# Reading a minibinder interface with signal peptidase I

The starting design is a 65-residue minibinder that rests two helices against bacterial signal peptidase I, the enzyme that cuts signal peptides from exported proteins.

Target sequence: MRTALRDTGETIITAVVIFLVLQGTTQNFLIEGSSMVPTLVDEERMLVNRFVYIQSPISLFGNDRYLFGGPRRGDIVVFHPPTGSETDFVKRIIGVPGDWIDLDGESVYVNGVKTTYVDGSTARRHEDYPAQVPEGEYFVLGDNRRVSIDSRNWGFVQADELVGRTWIVWWPFTEFQLYS

Starting design: HSEEGRKRRAKEMAAETAEPLAEIAEYLEEAIEEEGPGSKILQTLLFTVRLFIFHNKFIVHLLSQ

A model of the two together, with the target as the first chain:
């Protein structure tokens, strides 16, 4: 009897702790559009880790204010776009501070290495390149390079506009996926 | 972002999230019937999902006012 009550109490407490942690550290998004196909597909629901990009008010290790390492090349991030859109965007970080970005036609070069082979139809800002990614800014592309409207169109994303890093697609359940 | 637009989108997101959570809860209930009621992992997951369902319903009520 008392062991069963203890096991039930532990289950409830554990569930409440899990709930409170997820509620405080994540944000739920519905994916609209095709700019991240095949990685993220229209109508999927995902959790974004808001905690991973938390910064200290003081420099701690190596003058980096990020407690957990900060945004990295390859991270899939949600952010407030520089266009002033009311809708948050999701894209992949391709260029980090210090990287040289060049646009040649529809192709993207990072530090002289071609990363995009695209015959795209979207408007591009060729006159501003080559350019070095400034401190506190990031160059982002959609995974669906042909259709995505991204940093090629409107430039770099400010670090303080990042909402978080994509963590889990949890719905539809058949598409469950963890990201890192 | 306009205040009206933000409230409408939040309400739509909360409502759309509740239906998938209920489906997950049904899946967990079926899994518990197969494995038996003693599975602590499945029971913990089910209660966690139910907390999220309850929380979403509360938020929807507040945003509807």
């Amino acid at each position: 009897m008392r062991t069963a009550l203890r096991d039930t109490g532990e289950t409830i407490i554990t569930a409440v702790v899990i709930f409170l942690v997820l509620q405080g550290t994540t944000q739920n998004f519905l994916i609209e559009g095709s700019s991240m196909v095949p990685t993220l597909v229209d109508e999927e629901r995902m959790l974004v880790n808001r905690f991973v990009y938390i910064q200290s008010p003081i420099s701690l290790f190596g003058n980096d204010r990020y407690l957990f390492g900060g945004p990295r090349r390859g991270d899939i991030v949600v952010f407030h776009p520089p266009t002033g859109s009311e809708t948050d965007f999701v894209k992949r970080i391709i260029g980090v501070p210090g990287d040289w970005i060049d646009l040649d036609g529809e192709s993207v070069y990072v530090n002289g290495v071609k990363t995009t082979y695209v015959d795209g139809s979207t408007a591009r800002r060729h006159e501003d390149y080559p350019a070095q990614v400034p401190e506190g800014e990031y160059f982002v592309l959609g995974d669906n390079r042909r259709v995505s409207i991204d940093s090629r169109n409107w430039g770099f994303v400010q670090a303080d506009e990042l909402v978080g890093r994509t963590w889990i697609v949890w719905w539809p359940f058949t598409e469950f996926q963890l990201y890192s | 972002h306009s205040e009206e637009g933000r409230k409408r989108r939040a309400k739509e997101m909360a409502a759309e999230t509740a239906e998938p959570l209920a489906e997950i809860a049904e899946y967990l209930e079926e899994a518990i019937e197969e494995e038996g009621p003693g599975s602590k992992i499945l029971q913990t997951l089910l209660f966690t999902v139910r907390l999220f369902i309850f929380h979403n319903k509360f938020i929807v009520h507040l945003l509807s006012q």

In binder helix 1, P20, L21, E23 and I24 gather around target W170 and W171. Helix 2 runs along a largely hydrophobic target helix, from binder K40 beside target D7 and E10 to binder H55 beside target F19 and Q23. All structures and effects on binding here are computed estimates, not measurements.

## Helix 1 and the N-terminal strand

How does the E16Q/L21D variant fare against the starting design, our initial baseline?

Prediction: It fares worse.

In the baseline, binder E16 only grazes target L30 and R45, while binder L21 rests on target W170. The variant cannot be placed reliably on the target. A charged aspartate is probably a poor partner for the tryptophan face, but the two substitutions cannot be judged separately.

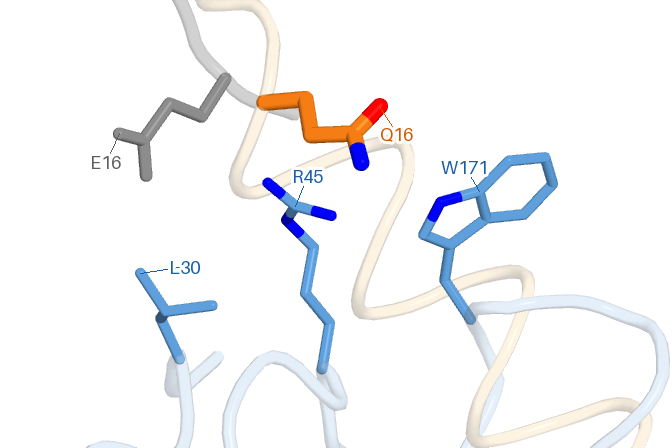
E16Q laid onto the earlier pose, with the old side chain in gray, the new one in orange, and target L30, R45 and W171 in blue. Here and below, any dashes link polar atoms that lie close in one sampled model; a bond that most other predictions lack is treated as absent in the text.

Does K7L damage binding to the target?

Prediction: It doesn't; modelled binding improves, and K7L joins the baseline.

The lysine, in the binder's short strand, has no stable partner. Leucine nestles among target F29, I31, M46, V78, D88, F89 and V90, and its backbone hydrogen bonds to target T87 and D88. The pose shifts, bringing binder E3 against target K91, V147 and I149. This mostly hydrophobic pocket likely welcomes leucine where burying a charge would be costly.

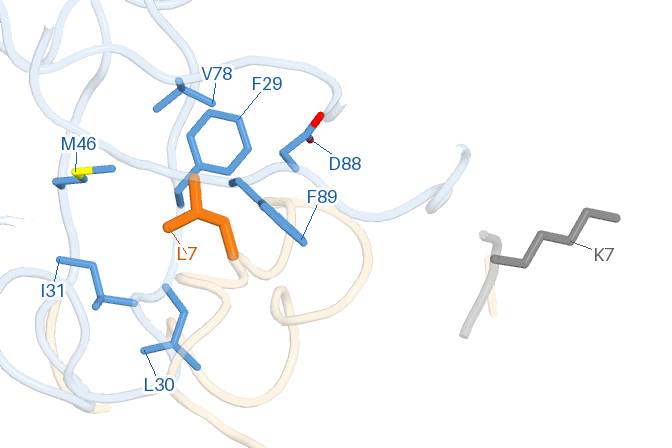
K7L with target F29, L30, I31, M46, V78, D88 and F89, the old binder laid onto the new pose.

## Helix 2 along the target helix

Is L51R/F52M bad news for binding?

Prediction: Yes, it is very bad news, with far poorer binding expected.

Binder L51 lies against target A15, V16 and F19, and binder F52 against target F19, L22 and Q23. With both replaced, no dependable pose emerges. Arginine on this greasy surface is the likelier culprit, though losing the aromatic ring may also matter.

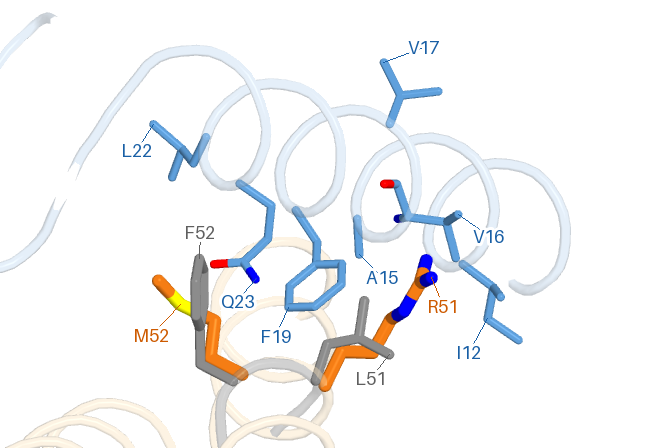
L51R/F52M laid onto the earlier pose, with target I12, A15, V16, V17, F19, L22 and Q23.

Could H55Q give the binder a tighter hold?

Prediction: Yes, a tighter hold is expected, and H55Q is carried forward.

Like histidine, glutamine touches target F19 and hydrogen bonds to target Q23. Elsewhere, the backbone of binder E16 gains a hydrogen bond to target R45, while binder T17 and F52 lose contact with target W170 and Q23, respectively. The flexible amide may fit more comfortably, but the contacts do not clearly explain the gain.

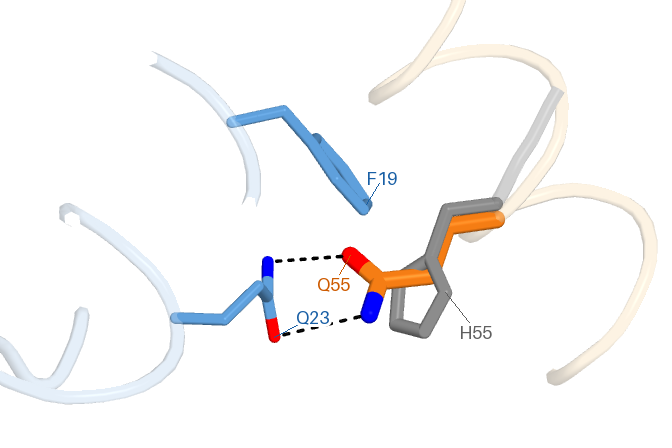
H55Q with target F19 and Q23.

How does T48I compare with the baseline?

Prediction: It fares about equally, so the baseline keeps threonine.

Threonine touches target I18, and isoleucine reaches target A15 as well. Binder L51 meanwhile loses its own contact with that alanine, so one hydrophobic contact may simply replace another.

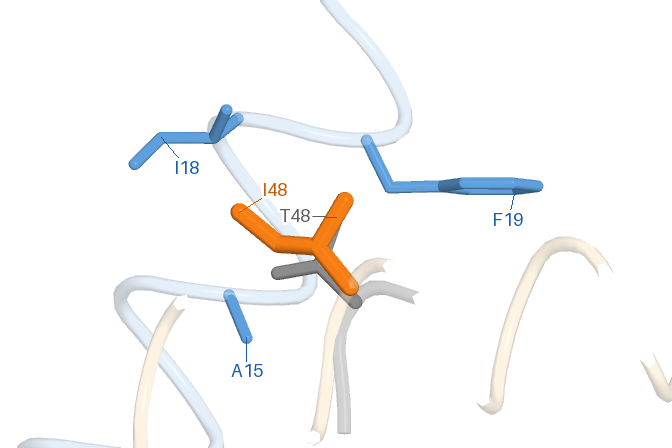
T48I with target A15, I18 and F19.

## The N-terminal segment and the helical faces

Does E3R/L21M harm binding?

Prediction: It does; computed binding suffers badly.

In this baseline's model, binder loop residue E3 has no persistent contact, and arginine only brushes target G33. In helix 1, methionine keeps leucine's contact with target W170, and binder P20 gains one with target R45. These small differences neither explain so large a drop nor show which substitution causes it.

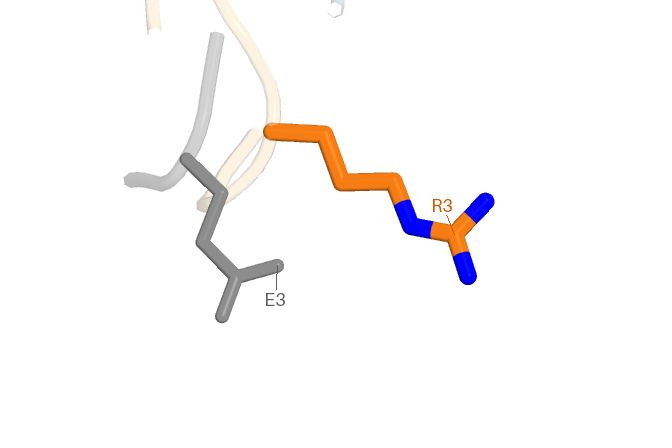
E3R, with no target residue near enough to draw.

Does S2D/T48I spell bad news for binding?

Prediction: No, it is good news for predicted binding, and both substitutions enter the baseline.

Binder S2 has no steady partner here, whereas aspartate leans on target I149. Isoleucine again adds target A15 as binder L51 lets go of it. Since T48I alone changes little on the same baseline, the gain seems to need S2D, either by itself or together with the isoleucine.

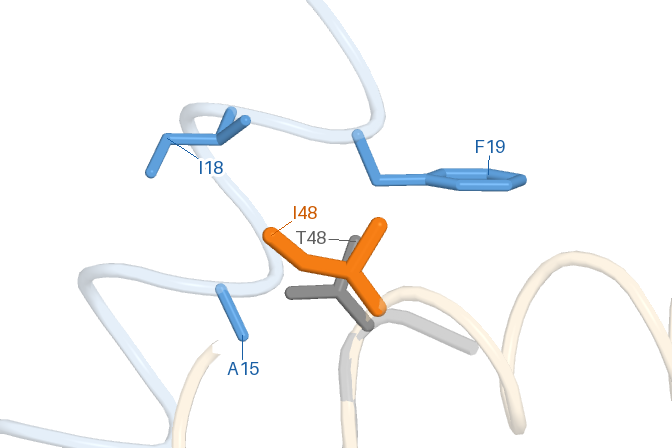
T48I beside target A15, I18 and F19.

Could E3R on its own tighten the binder's hold?

Prediction: No, the modelled hold is far looser.

Binder E3 is now well engaged. It touches target S34, S35 and V147, hydrogen bonds to the S34 backbone, and uses its own backbone to bond with target K91 and I149. Arginine keeps none of this. The pose shifts, binder E4 loses target F89 and K91, and binder G5 loses its backbone pairing with target V90. The longer, positive side chain apparently cannot use this site, unseating the surrounding loop.

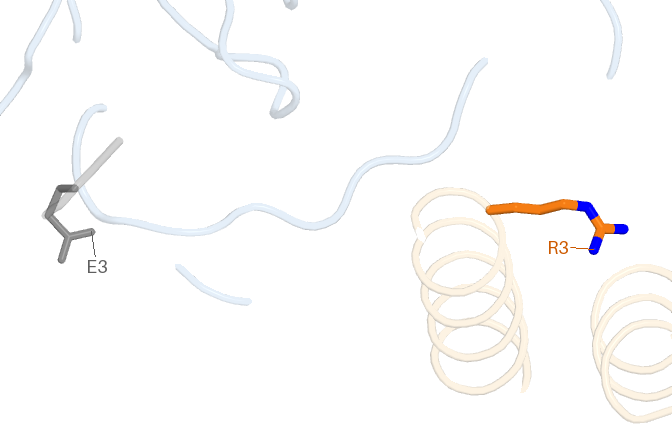
E3R with the old binder laid onto the new pose and no target residue close enough to show.

How does H1Q fare against the baseline?

Prediction: It fares about the same and is not kept.

Neither histidine nor glutamine makes lasting contact with the target, so the binder's very tip probably contributes little.

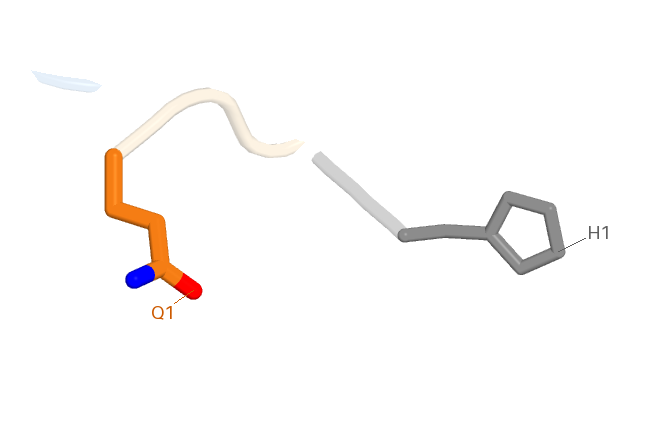
H1Q with the old binder laid onto the new pose and no target residue within drawing range.

Does H1Q/R9S weaken binding?

Prediction: It doesn't; predicted binding is stable, and the baseline is unchanged.

Binder position 1 again stays free. In the strand, binder R9 lies on target F29 and forms a salt bridge with target D88, while serine merely skims target N28 and F29. The bridge appears dispensable, perhaps because water competes well for both charges.

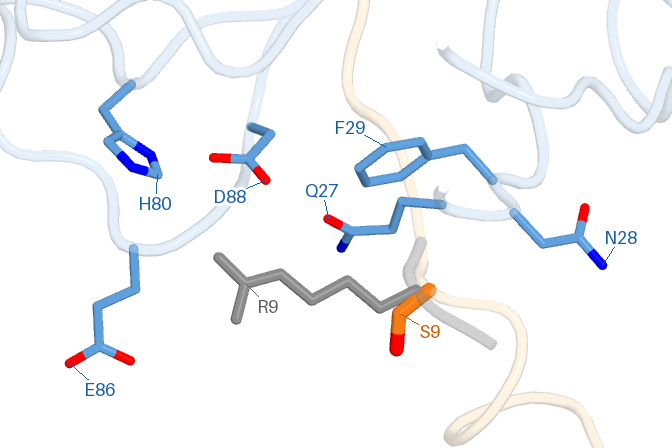
R9S with target Q27, N28, F29, H80, E86 and D88.

## Across the helices, loop and strand

Is E23R/L51V bad news for the binder?

Prediction: Yes, it is expected to bind less well.

At binder position 23, arginine touches target W171 just as glutamate does. At position 51, the shorter valine keeps target F19 but no longer reaches V16. Binder Q55 also loses its hydrogen bond to target Q23, while binder D2 picks up target G33. Thinner packing along helix 2 is a plausible cause, though the charge reversal may contribute.

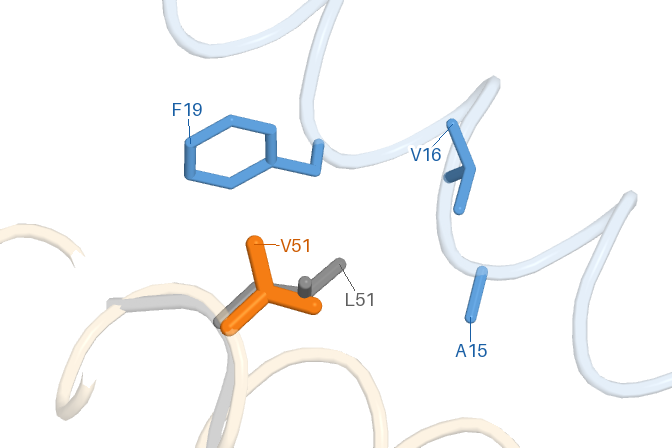
L51V with target A15, V16 and F19.

Could G5L/L51Q strengthen the binder's grip?

Prediction: No, a much weaker grip is expected.

Binder G5 pairs backbone to backbone with target V90, and binder L51 covers target V16 and F19. The variant has no trustworthy pose from which to read new contacts. Leucine may crowd the loop where glycine fits, glutamine may be too polar for the helical patch, or both.

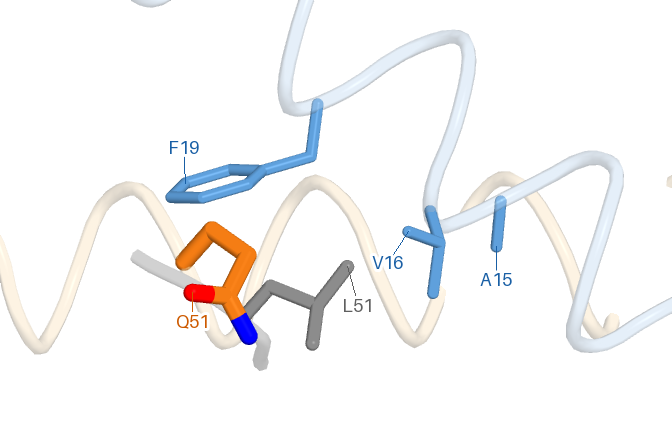
L51Q with target A15, V16 and F19.

How does P20D measure up to the baseline?

Prediction: It fares worse.

The proline in helix 1 sits against both target W170 and W171. Aspartate retains W171, hydrogen bonds to it and forms a salt bridge with target R45, but gives up W170, which binder T17 now touches. The new polar bonds seemingly fail to repay the cost of replacing a nonpolar ring with a partly buried charge.

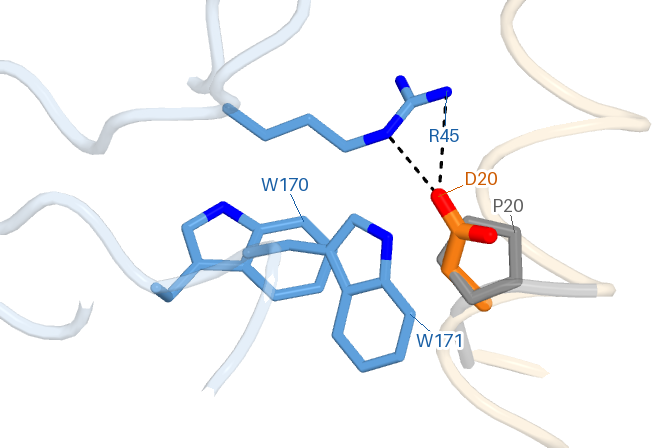
P20D with target R45, W170 and W171.

Does T44F impair binding?

Prediction: It does; modelled binding suffers greatly.

The threonine in helix 2 fits against target T14 and A15. Phenylalanine adds target T11 and I18, and binder D2 gains target G33, but binder K40 loses its packing and salt bridge with target D7. The bulky ring may disturb how the helices lie together, even while touching more of the target itself.

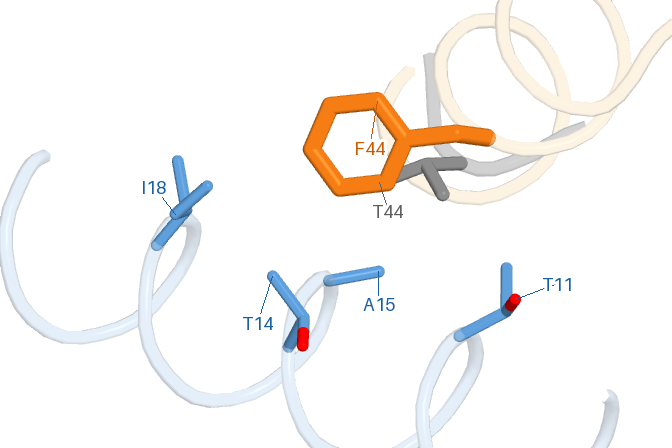
T44F with target T11, T14, A15 and I18.

Would L7K be bad news for binding?

Prediction: Yes, predicted binding falls sharply.

Restoring lysine gives up the pocket around target F29, I31 and V90, along with the backbone pairing to target D88. The pose shifts, and binder E3 loses target K91, V147 and I149. Binder T17 and P20 gain target W170 and R45, respectively, evidently without compensating. Together with K7L, this suggests that leucine anchors the neighboring loop as well as the strand.

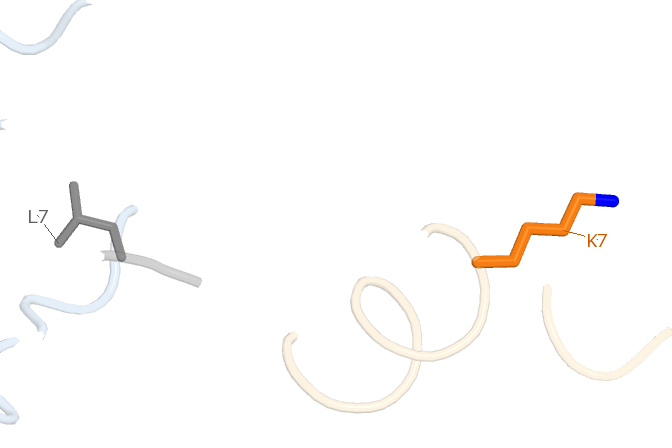
L7K with the old binder laid onto the new pose and no target residue near enough to draw.

## The whole interface

The best design carries S2D/K7L/T48I/H55Q. It has a confidently modelled interface and is predicted to bind far better than the start.

Final design: HDEEGRLRRAKEMAAETAEPLAEIAEYLEEAIEEEGPGSKILQTLLFIVRLFIFQNKFIVHLLSQ

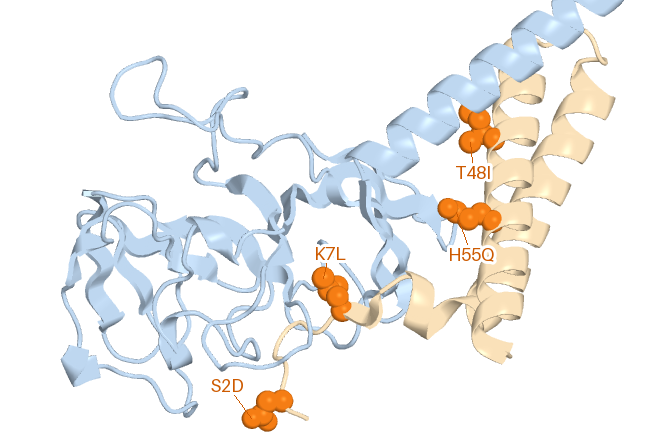
The whole final complex, with the target pale blue, the binder pale orange, and side chains that differ from the start as orange spheres.

The predictions favor a binder whose N-terminal loop and strand pair with the target's backbone, with leucine at position 7 filling the hydrophobic pocket and glutamate at position 3 beside target S34 and S35. Lysine at 7 and arginine at 3 are strongly disfavored. Aspartate at 2 appears helpful, at least alongside isoleucine at 48, while positions 1 and 9 tolerate the substitutions tried.

On the binder's helices, the predictions favor proline over aspartate at 20 against the target's tryptophans, compact threonine over phenylalanine at 44, and glutamine at 55 beside target Q23. They also support keeping binder G5 and the hydrophobic L21, L51 and F52, although these are only altered in paired substitutions. The changes to avoid are those that put charge on the target's hydrophobic patches or a bulky ring where the helices lie close, even when new contacts appear.